# Editing a minibinder against ribosomal protein bS6

The surface this binder covers is the face of a β-sheet, the loops around it and a neighboring helix. It belongs to small ribosomal subunit protein bS6 from the Parcubacteria group, and the binder is a 70-residue miniprotein with four strands and one helix.

The target sequence: MQIYELGYLILPSLAEDRVLQAAEAIKSLVSANDGSVFAGEDPIKIDLAYTMSKTVGASKYVVNEAYIGWVKFELEPEKLGGVKVGVEKMNEVLRFLLIKAPKETSFTFTQSMKKALEVAEESSSPEAGVEEKVAVE

The starting binder: QNKNYKKMKFEIYVYNKKKGKILIKEVDAEYDIELDVYHYKDPEARGLAYLYKFGVSPKGVVIELKLIEQ

Predicted structure:
Amino acid sequence: MQIYELGYLILPSLAEDRVLQAAEAIKSLVSANDGSVFAGEDPIKIDLAYTMSKTVGASKYVVNEAYIGWVKFELEPEKLGGVKVGVEKMNEVLRFLLIKAPKETSFTFTQSMKKALEVAEESSSPEAGVEEKVAVE
Amino acid sequence: QNKNYKKMKFEIYVYNKKKGKILIKEVDAEYDIELDVYHYKDPEARGLAYLYKFGVSPKGVVIELKLIEQ
């Protein structure tokens, strides 16, 4: 057994109950591959940093917002391909990312957004043990 | 000891409108080639890497990951 996180973006055009159904379907894909979900964050709507698109059949969805969520689970590495293929087949999923993660849940997208904003608004980088570097394009 | 992974290092930058591109942190990662899975070793930096990889950030904030080869 290994620990993985699957982060995902869901198309913003879905009604909220359909978004939750998609989130539950992702958890079911993990269970169907003999995995066990033990942590996660239900999807919340957020603005994207740039416009993204997805083509589903003849339809092209061009979006600047999405629902973002994640699940953390135990799974045998040999079974991860089944989860990956299952998520790839979900038309409501705009994007997903699989990473190997520690068991401890010390991360949320909300907290990471706040951290990024704090850094962007600070007049300088943290100084302790790290030299400040300013890149000019 | 037969690890099917590649060691990688990224630099994480956040753009400050007044100071330009600021280096925030270096992130060590392991990439499992067979599974197409990343393992970011710094849990604090993991969140910022996620935001970049998904193209998500606070409005007006630009995050960038720059691959550094060893």

Every structure and binding outcome here comes from computation, with nothing measured.

At the start, the binder's helix lies across the target's sheet, its third strand pairs with target Lys100, and its other strands reach the target helix around Ala116. Each design is made from, and compared with, the best one so far, called the parent sequence.

## Leu48→Glu and Ser57→Gly

What happens to binding if we go with Leu48→Glu and Ser57→Gly? It is predicted to get weaker.

Binder Leu48, in the helix, rests on target Ala116, while loop residue Ser57 only grazes the target. The variant has no reliable pose to inspect. A charge beside a nonpolar patch or a floppier loop could be responsible, and neither edit is kept.

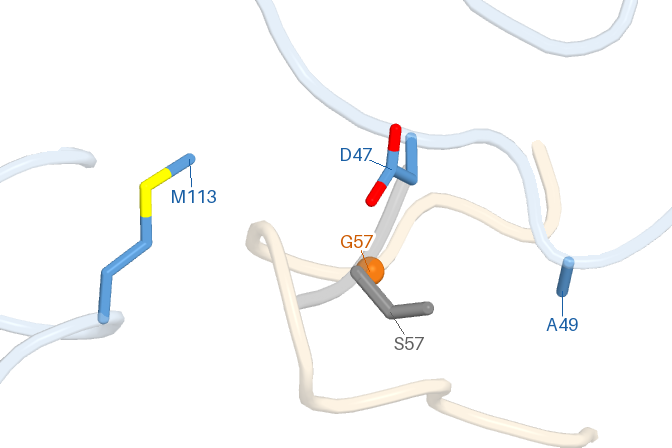
Ser57→Gly, with the old side chain in gray, the new residue in orange, and target Asp47, Ala49 and Met113 in blue. The close-ups each come from a single predicted structure, whose polar contacts are dashed; some don't hold up in repeat predictions, and the text doesn't count them.

## Phe54→Ile and Gly55→Glu

Do Phe54→Ile and Gly55→Glu make this a weaker binder? Yes, the prediction is weaker, and both are dropped.

Binder Phe54 sits at the helix's end among target Leu9, Ile68, Leu97 and their neighbors. Just after it, Gly55 makes a backbone hydrogen bond with target Ala49. The new contacts are uncertain, but branched isoleucine may fit poorly, or the turn may need glycine's flexibility.

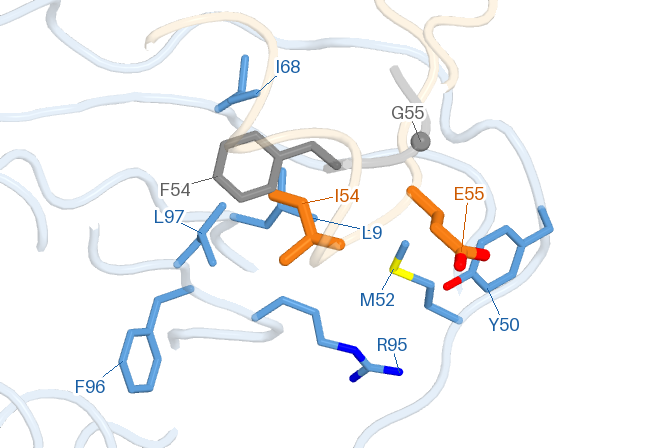
Phe54→Ile and Gly55→Glu among target Leu9, Tyr50, Ile68 and Leu97.

## Leu35→Met and Leu48→Gln

Would Leu35→Met with Leu48→Gln be a step backward? Yes, modelled binding worsens, so the parent sequence stands.

Binder Leu35 reaches from a loop to target Pro77 and Leu80. No dependable complex emerges for the variant. Both polar replacements for binder Leu48 accompany a loss, hinting that target Ala116 prefers a nonpolar neighbor, though neither is tested alone.

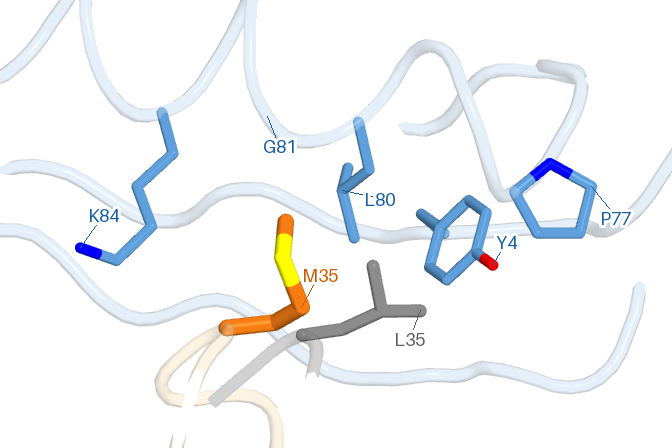
Leu35→Met near target Tyr4, Pro77, Leu80 and Lys84.

## Ile22→Lys and Tyr40→Leu

Which better describes the Ile22→Lys, Tyr40→Leu variant: stronger than the parent sequence, or weaker? A stronger binder, by prediction.

Binder position 22, on the second strand, has no steady target contact before or after. On the third strand, Leu40 keeps tyrosine's contact with target Ile99 and adds a backbone hydrogen bond to target Lys100. The pose shifts, and binder Tyr38 pairs with the backbone of target Leu98, while binder Val14 leaves target Val119. Better strand pairing may explain the gain. Both edits carry forward.

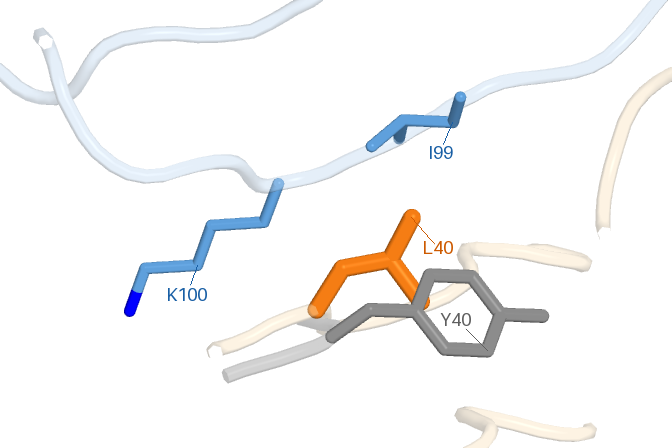
Tyr40→Leu beside target Ile99 and Lys100.

## Glu44→Gly and Tyr50→Gln

Would Glu44→Gly and Tyr50→Gln leave the design binding any differently? Yes, far more weakly in the model, and both are discarded.

In the binder's helix, Glu44 touches target Lys115, while Tyr50 hydrogen-bonds to target Glu5 and lies against target Leu97, Ile99 and Phe109. The variant cannot be placed with confidence. Glutamine probably cannot fill the ring's space, and glycine may destabilize the helix.

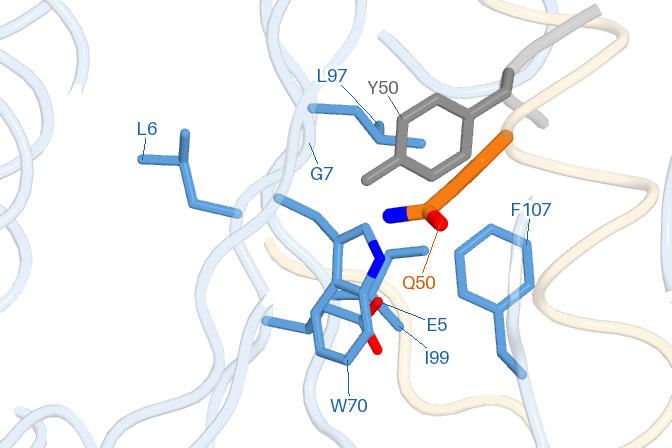
Tyr50→Gln among target Glu5, Leu97, Ile99 and Phe107.

## Asn16→Phe and Phe54→Ala

What happens with Asn16→Phe and Phe54→Ala? Nothing really; predicted binding is roughly unchanged.

Binder Ala54 only skims the pocket that phenylalanine fills. Meanwhile, position 16 on the first strand trades target Ala128 for target Leu117, Ala120 and Glu121. New packing may offset the loss, or the ring at 54 may matter less than its contacts suggest. The parent sequence stays.

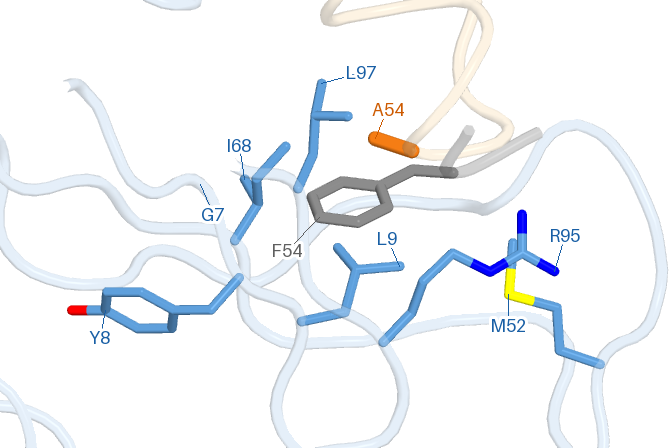
Phe54→Ala facing target Leu9, Met52, Ile68 and Arg95.

## Phe54→Tyr and Val56→Trp

Do Phe54→Tyr and Val56→Trp weaken the binder? Yes, computed binding is much weaker, and neither is kept.

Binder Val56, in the loop after the helix, tucks against target Ile46, Leu48 and Met113. Tryptophan may be too large there, and tyrosine brings a hydroxyl to the mostly nonpolar pocket around binder position 54. Without a trustworthy pose, both explanations remain guesses.

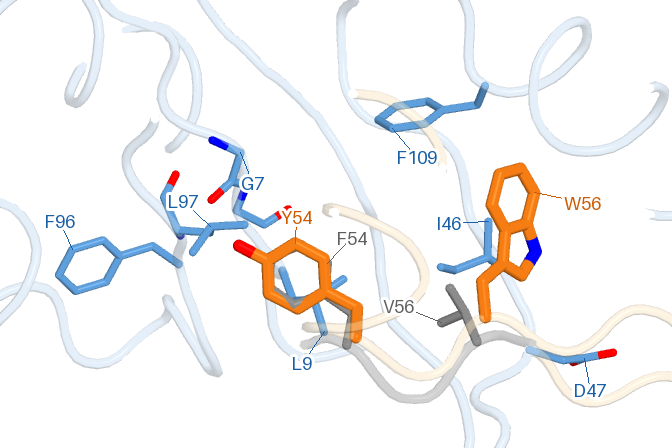
Phe54→Tyr and Val56→Trp with target Leu9, Ile46, Leu97 and Phe109.

## Leu35→Glu and Gly55→Val

Would Leu35→Glu with Gly55→Val be a step backward? Yes, a large one in the prediction, so both are dropped.

Binder Leu35 now only brushes the target near Leu80, while binder Gly55 still bonds to target Ala49. The variant's placement is unresolved. Valine may strain a turn that suits glycine, although the new charge at 35 could also contribute.

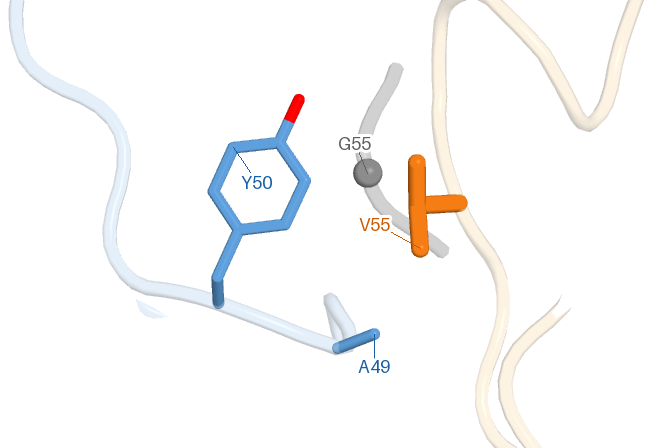
Gly55→Val next to target Ala49 and Tyr50.

## His39→Tyr and Ser57→Glu

Is the His39→Tyr, Ser57→Glu variant a stronger binder than the parent sequence, or a weaker one? It is predicted to be much stronger.

On the binder's third strand, His39 touches only target Lys100, whereas Tyr39 extends across target Ala101 and Pro102 too. Binder Glu57, like the serine, hardly meets target Ala49. The pose shifts, bringing binder Val14 onto target Ala116 and Val119 but costing binder Tyr38 its bond to target Leu98. The larger ring is a plausible contributor, though it is not tested separately. Both edits join the parent sequence.

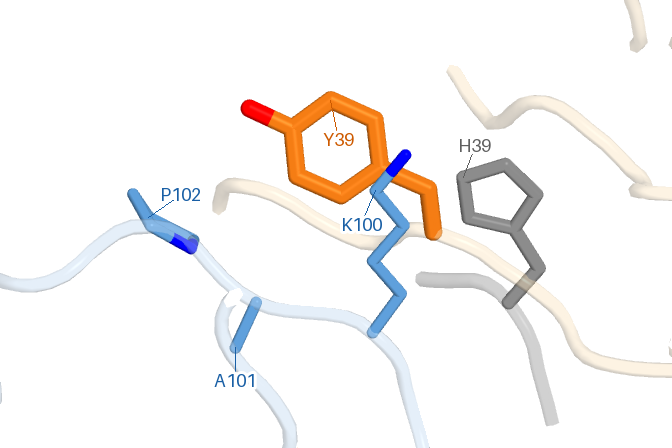
His39→Tyr alongside target Lys100, Ala101 and Pro102.

## Pro43→Ser and Pro58→Tyr

Would Pro43→Ser and Pro58→Tyr make the design bind any differently? Yes, far more strongly, as modelled.

In the binder's helix, Pro43 scarcely reaches the target. Ser43 settles against target Thr105 and Ser106 and hydrogen-bonds to the latter's backbone, plausibly because serine has the donors that proline lacks. In the binder's loop, Tyr58 keeps proline's contacts with target Met113 and Leu117 but gives up Ala116. Binder Lys22 also gains contact with target Val119 and Glu122. Both edits carry forward, with their separate effects unknown.

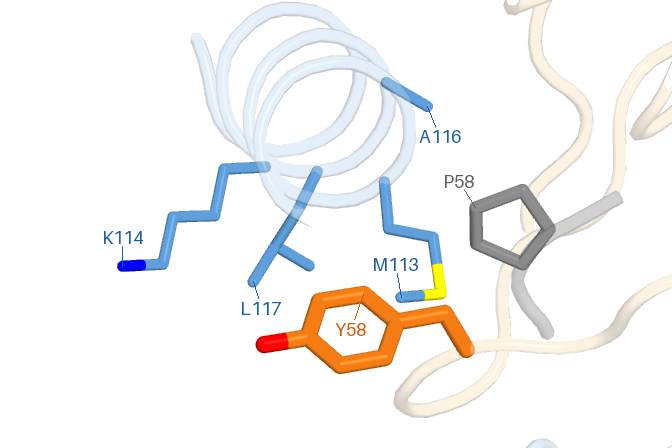
Pro58→Tyr by target Met113, Lys114, Ala116 and Leu117.

## Gly47→Ile and Val56→Asn

What happens to binding with Gly47→Ile and Val56→Asn? It is expected to fall sharply, so the parent sequence holds.

Binder Gly47, in the helix, lightly touches target Phe107, Phe109 and Ser112, and binder Val56 leans on target Ile46. No convincing pose is found. Isoleucine may crowd the helix away from the target, while polar asparagine may be a poor partner for that target Ile46.

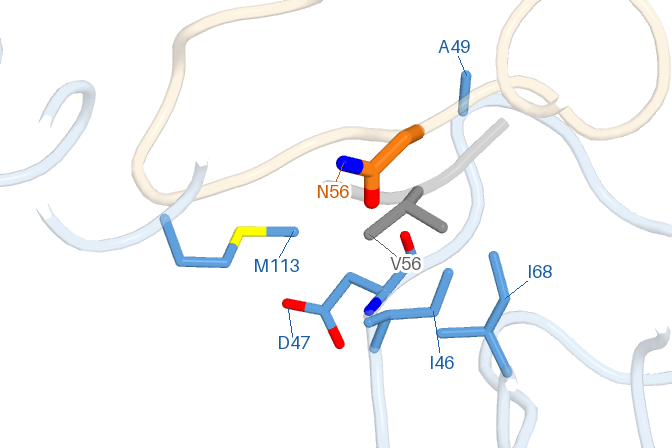
Val56→Asn near target Ile46, Ile68 and Met113.

## Lys21→His and Lys66→Asp

Do Lys21→His and Lys66→Asp make this a weaker binder? No, predicted binding is about the same.

Binder position 21, on the second strand, loses its contact with target Glu132, which suggests that contact contributes little. Position 66, on the fourth strand, makes no lasting contact with either charge. Neither edit is adopted.

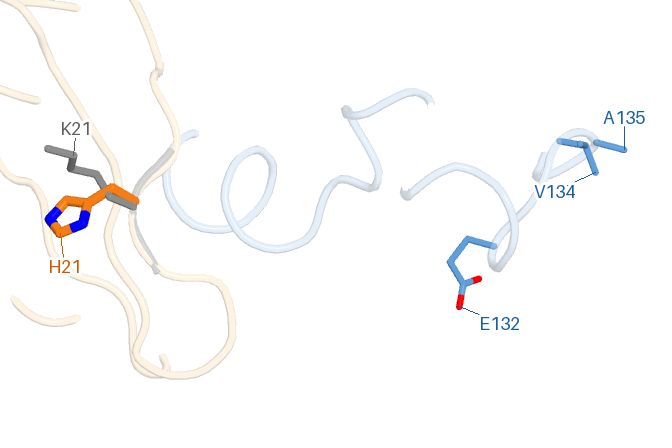
Lys21→His with target Glu132, Val134 and Ala135.

## Tyr50→Asn and Leu65→Arg

Would Tyr50→Asn with Leu65→Arg be a step backward? Yes, computed binding worsens greatly, and both are set aside.

The edits remove the binder ring that bonds to target Glu5 and covers target Leu97, Ile99, Phe107 and Phe109, and the resulting complex is uncertain. This echoes the glutamine design. However, binder Leu65 on the fourth strand has no steady target contact, so arginine there might be disturbing the binder's own fold.

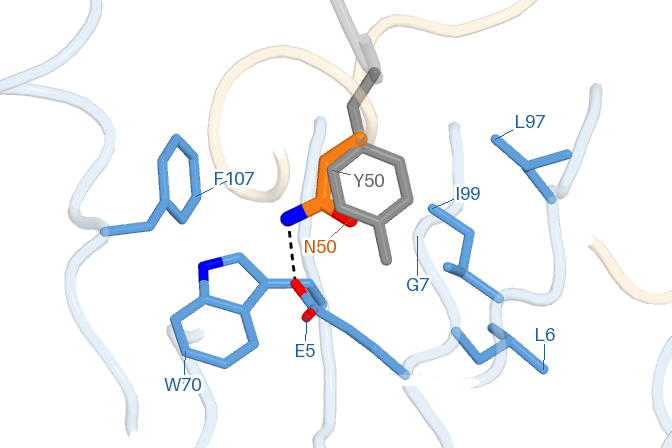
Tyr50→Asn among target Glu5, Gly7, Leu97 and Ile99.

## Tyr15→Arg and Glu44→Val

Which describes the Tyr15→Arg, Glu44→Val variant, stronger or weaker? Neither; it is predicted to bind about equally well.

Binder position 15, on the first strand, loses a faint touch on target Glu132. In the helix, Val44 only grazes target Lys115, where glutamate makes fuller contact. An acid facing that lysine therefore seems optional. The parent sequence is unchanged.

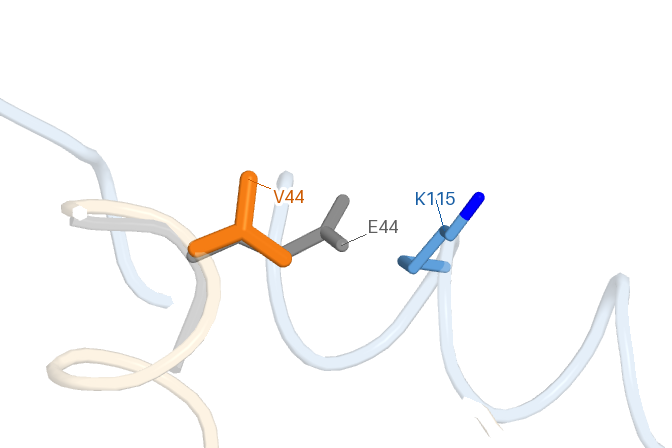
Glu44→Val opposite target Lys115.

## Lys22→Glu and Tyr58→Phe

Would Lys22→Glu and Tyr58→Phe leave the design binding differently? No, essentially no differently in the model, and neither is retained.

Binder Lys22 touches target Val119 and bonds to the backbone of target Ala120 and Glu122; glutamate exchanges these for contact with target Ser123. Binder Phe58 still covers target Met113 and Leu117 and adds Ala116. The lysine's bonds and the tyrosine's hydroxyl both look dispensable.

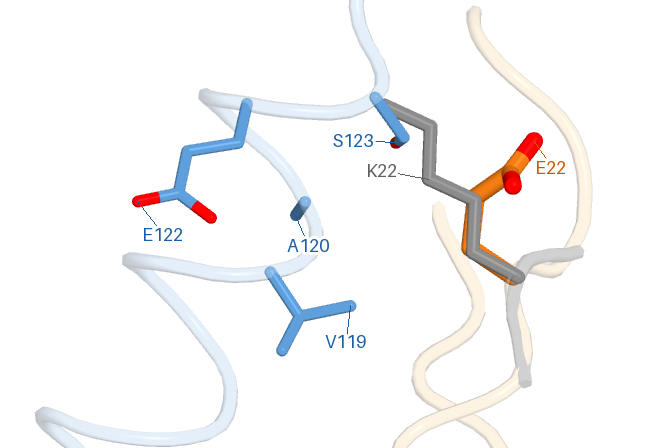
Lys22→Glu near target Val119, Ala120, Glu122 and Ser123.

## Phe54→Tyr and Gly55→Trp

What happens if we go with Phe54→Tyr and Gly55→Trp? Predicted binding gets much weaker, so both are rejected.

Binder Tyr54 keeps most of phenylalanine's packing and bonds to the backbone of target Gly7 and Leu97. Binder Trp55 retains the bond to target Ala49 and adds packing there and on target Tyr50. These local contacts don't explain the drop. Elsewhere, binder Val14, Lys22 and Arg46 lose contacts with target Ala116, Glu122 and Thr105, respectively, so the added bulk may unsettle the wider interface.

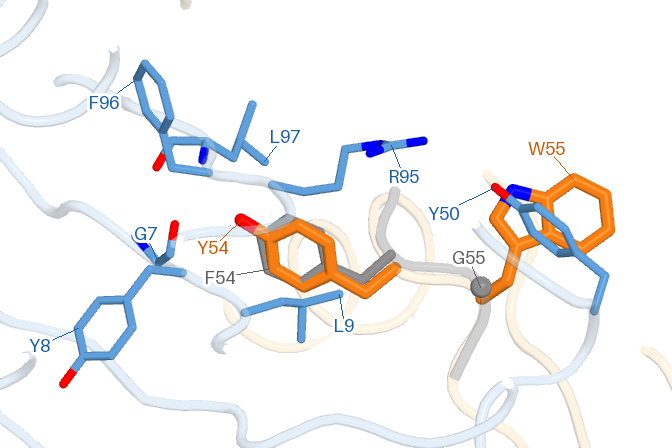
Phe54→Tyr and Gly55→Trp with target Gly7, Leu9, Tyr50 and Leu97.

## Leu40→Lys and Glu57→Arg

Do Leu40→Lys and Glu57→Arg make this a weaker binder? Yes, far weaker by prediction, and neither is kept.

Binder Lys40 loses leucine's packing on target Ile99 and its backbone bond to target Lys100, and binder Tyr38 loses its own bond to that lysine. Binder Arg57 keeps glutamate's backbone bond to target Asp47 and adds contacts with target Leu48 and Ala49. The likelier cause is a charge at 40 that loosens the strand pairing.

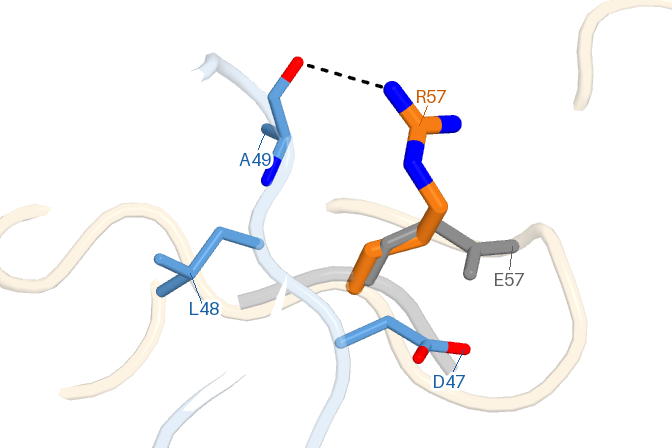
Glu57→Arg along target Asp47, Leu48 and Ala49.

## What bS6 wants from a binder

The best design carries Ile22→Lys, His39→Tyr, Tyr40→Leu, Pro43→Ser, Ser57→Glu and Pro58→Tyr. Its modelled interface is confident, and it is predicted to bind far better than the start.

Its sequence: QNKNYKKMKFEIYVYNKKKGKKLIKEVDAEYDIELDVYYLKDSEARGLAYLYKFGVEYKGVVIELKLIEQ

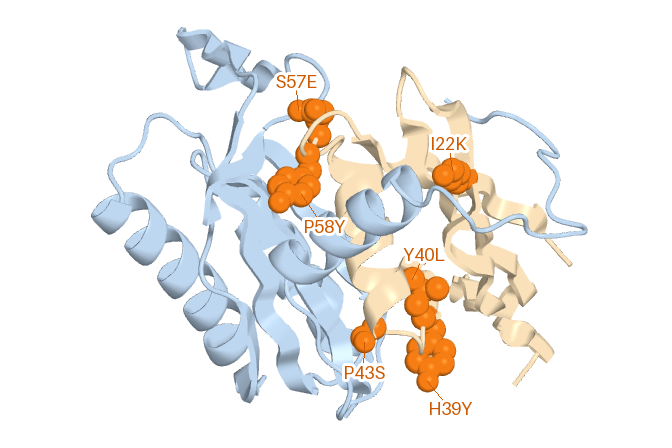
The final complex, with the target in pale blue, the binder in pale orange and side chains that differ from the start as orange spheres.

Because the edits come in pairs, each position's preference is an inference. Along target Ile99 to Pro102, the predictions favor a paired binder strand, with backbone bonds from positions 38 and 40, tyrosine at 39 and nonpolar leucine at 40. Over the target's sheet, they favor binder Tyr50, which combines broad packing with a hydrogen bond to target Glu5. Binder Phe54 fills the neighboring pocket, although alanine is tolerated when Phe16 accompanies it.

Around that core, the predictions favor a small hydrogen-bonding residue at binder position 43, glycine at 47 and 55, and compact, nonpolar valine at 56. Against the target's helix, they favor binder Leu48 and an aromatic ring at 58. Binder positions 15, 21, 22, 44 and 66 appear more forgiving.

The predictions argue against giving the binder lysine at 40, polar residues at 48, small amides at 50, tyrosine at 54, added bulk at 47 or 55, or an oversized or polar side chain at 56.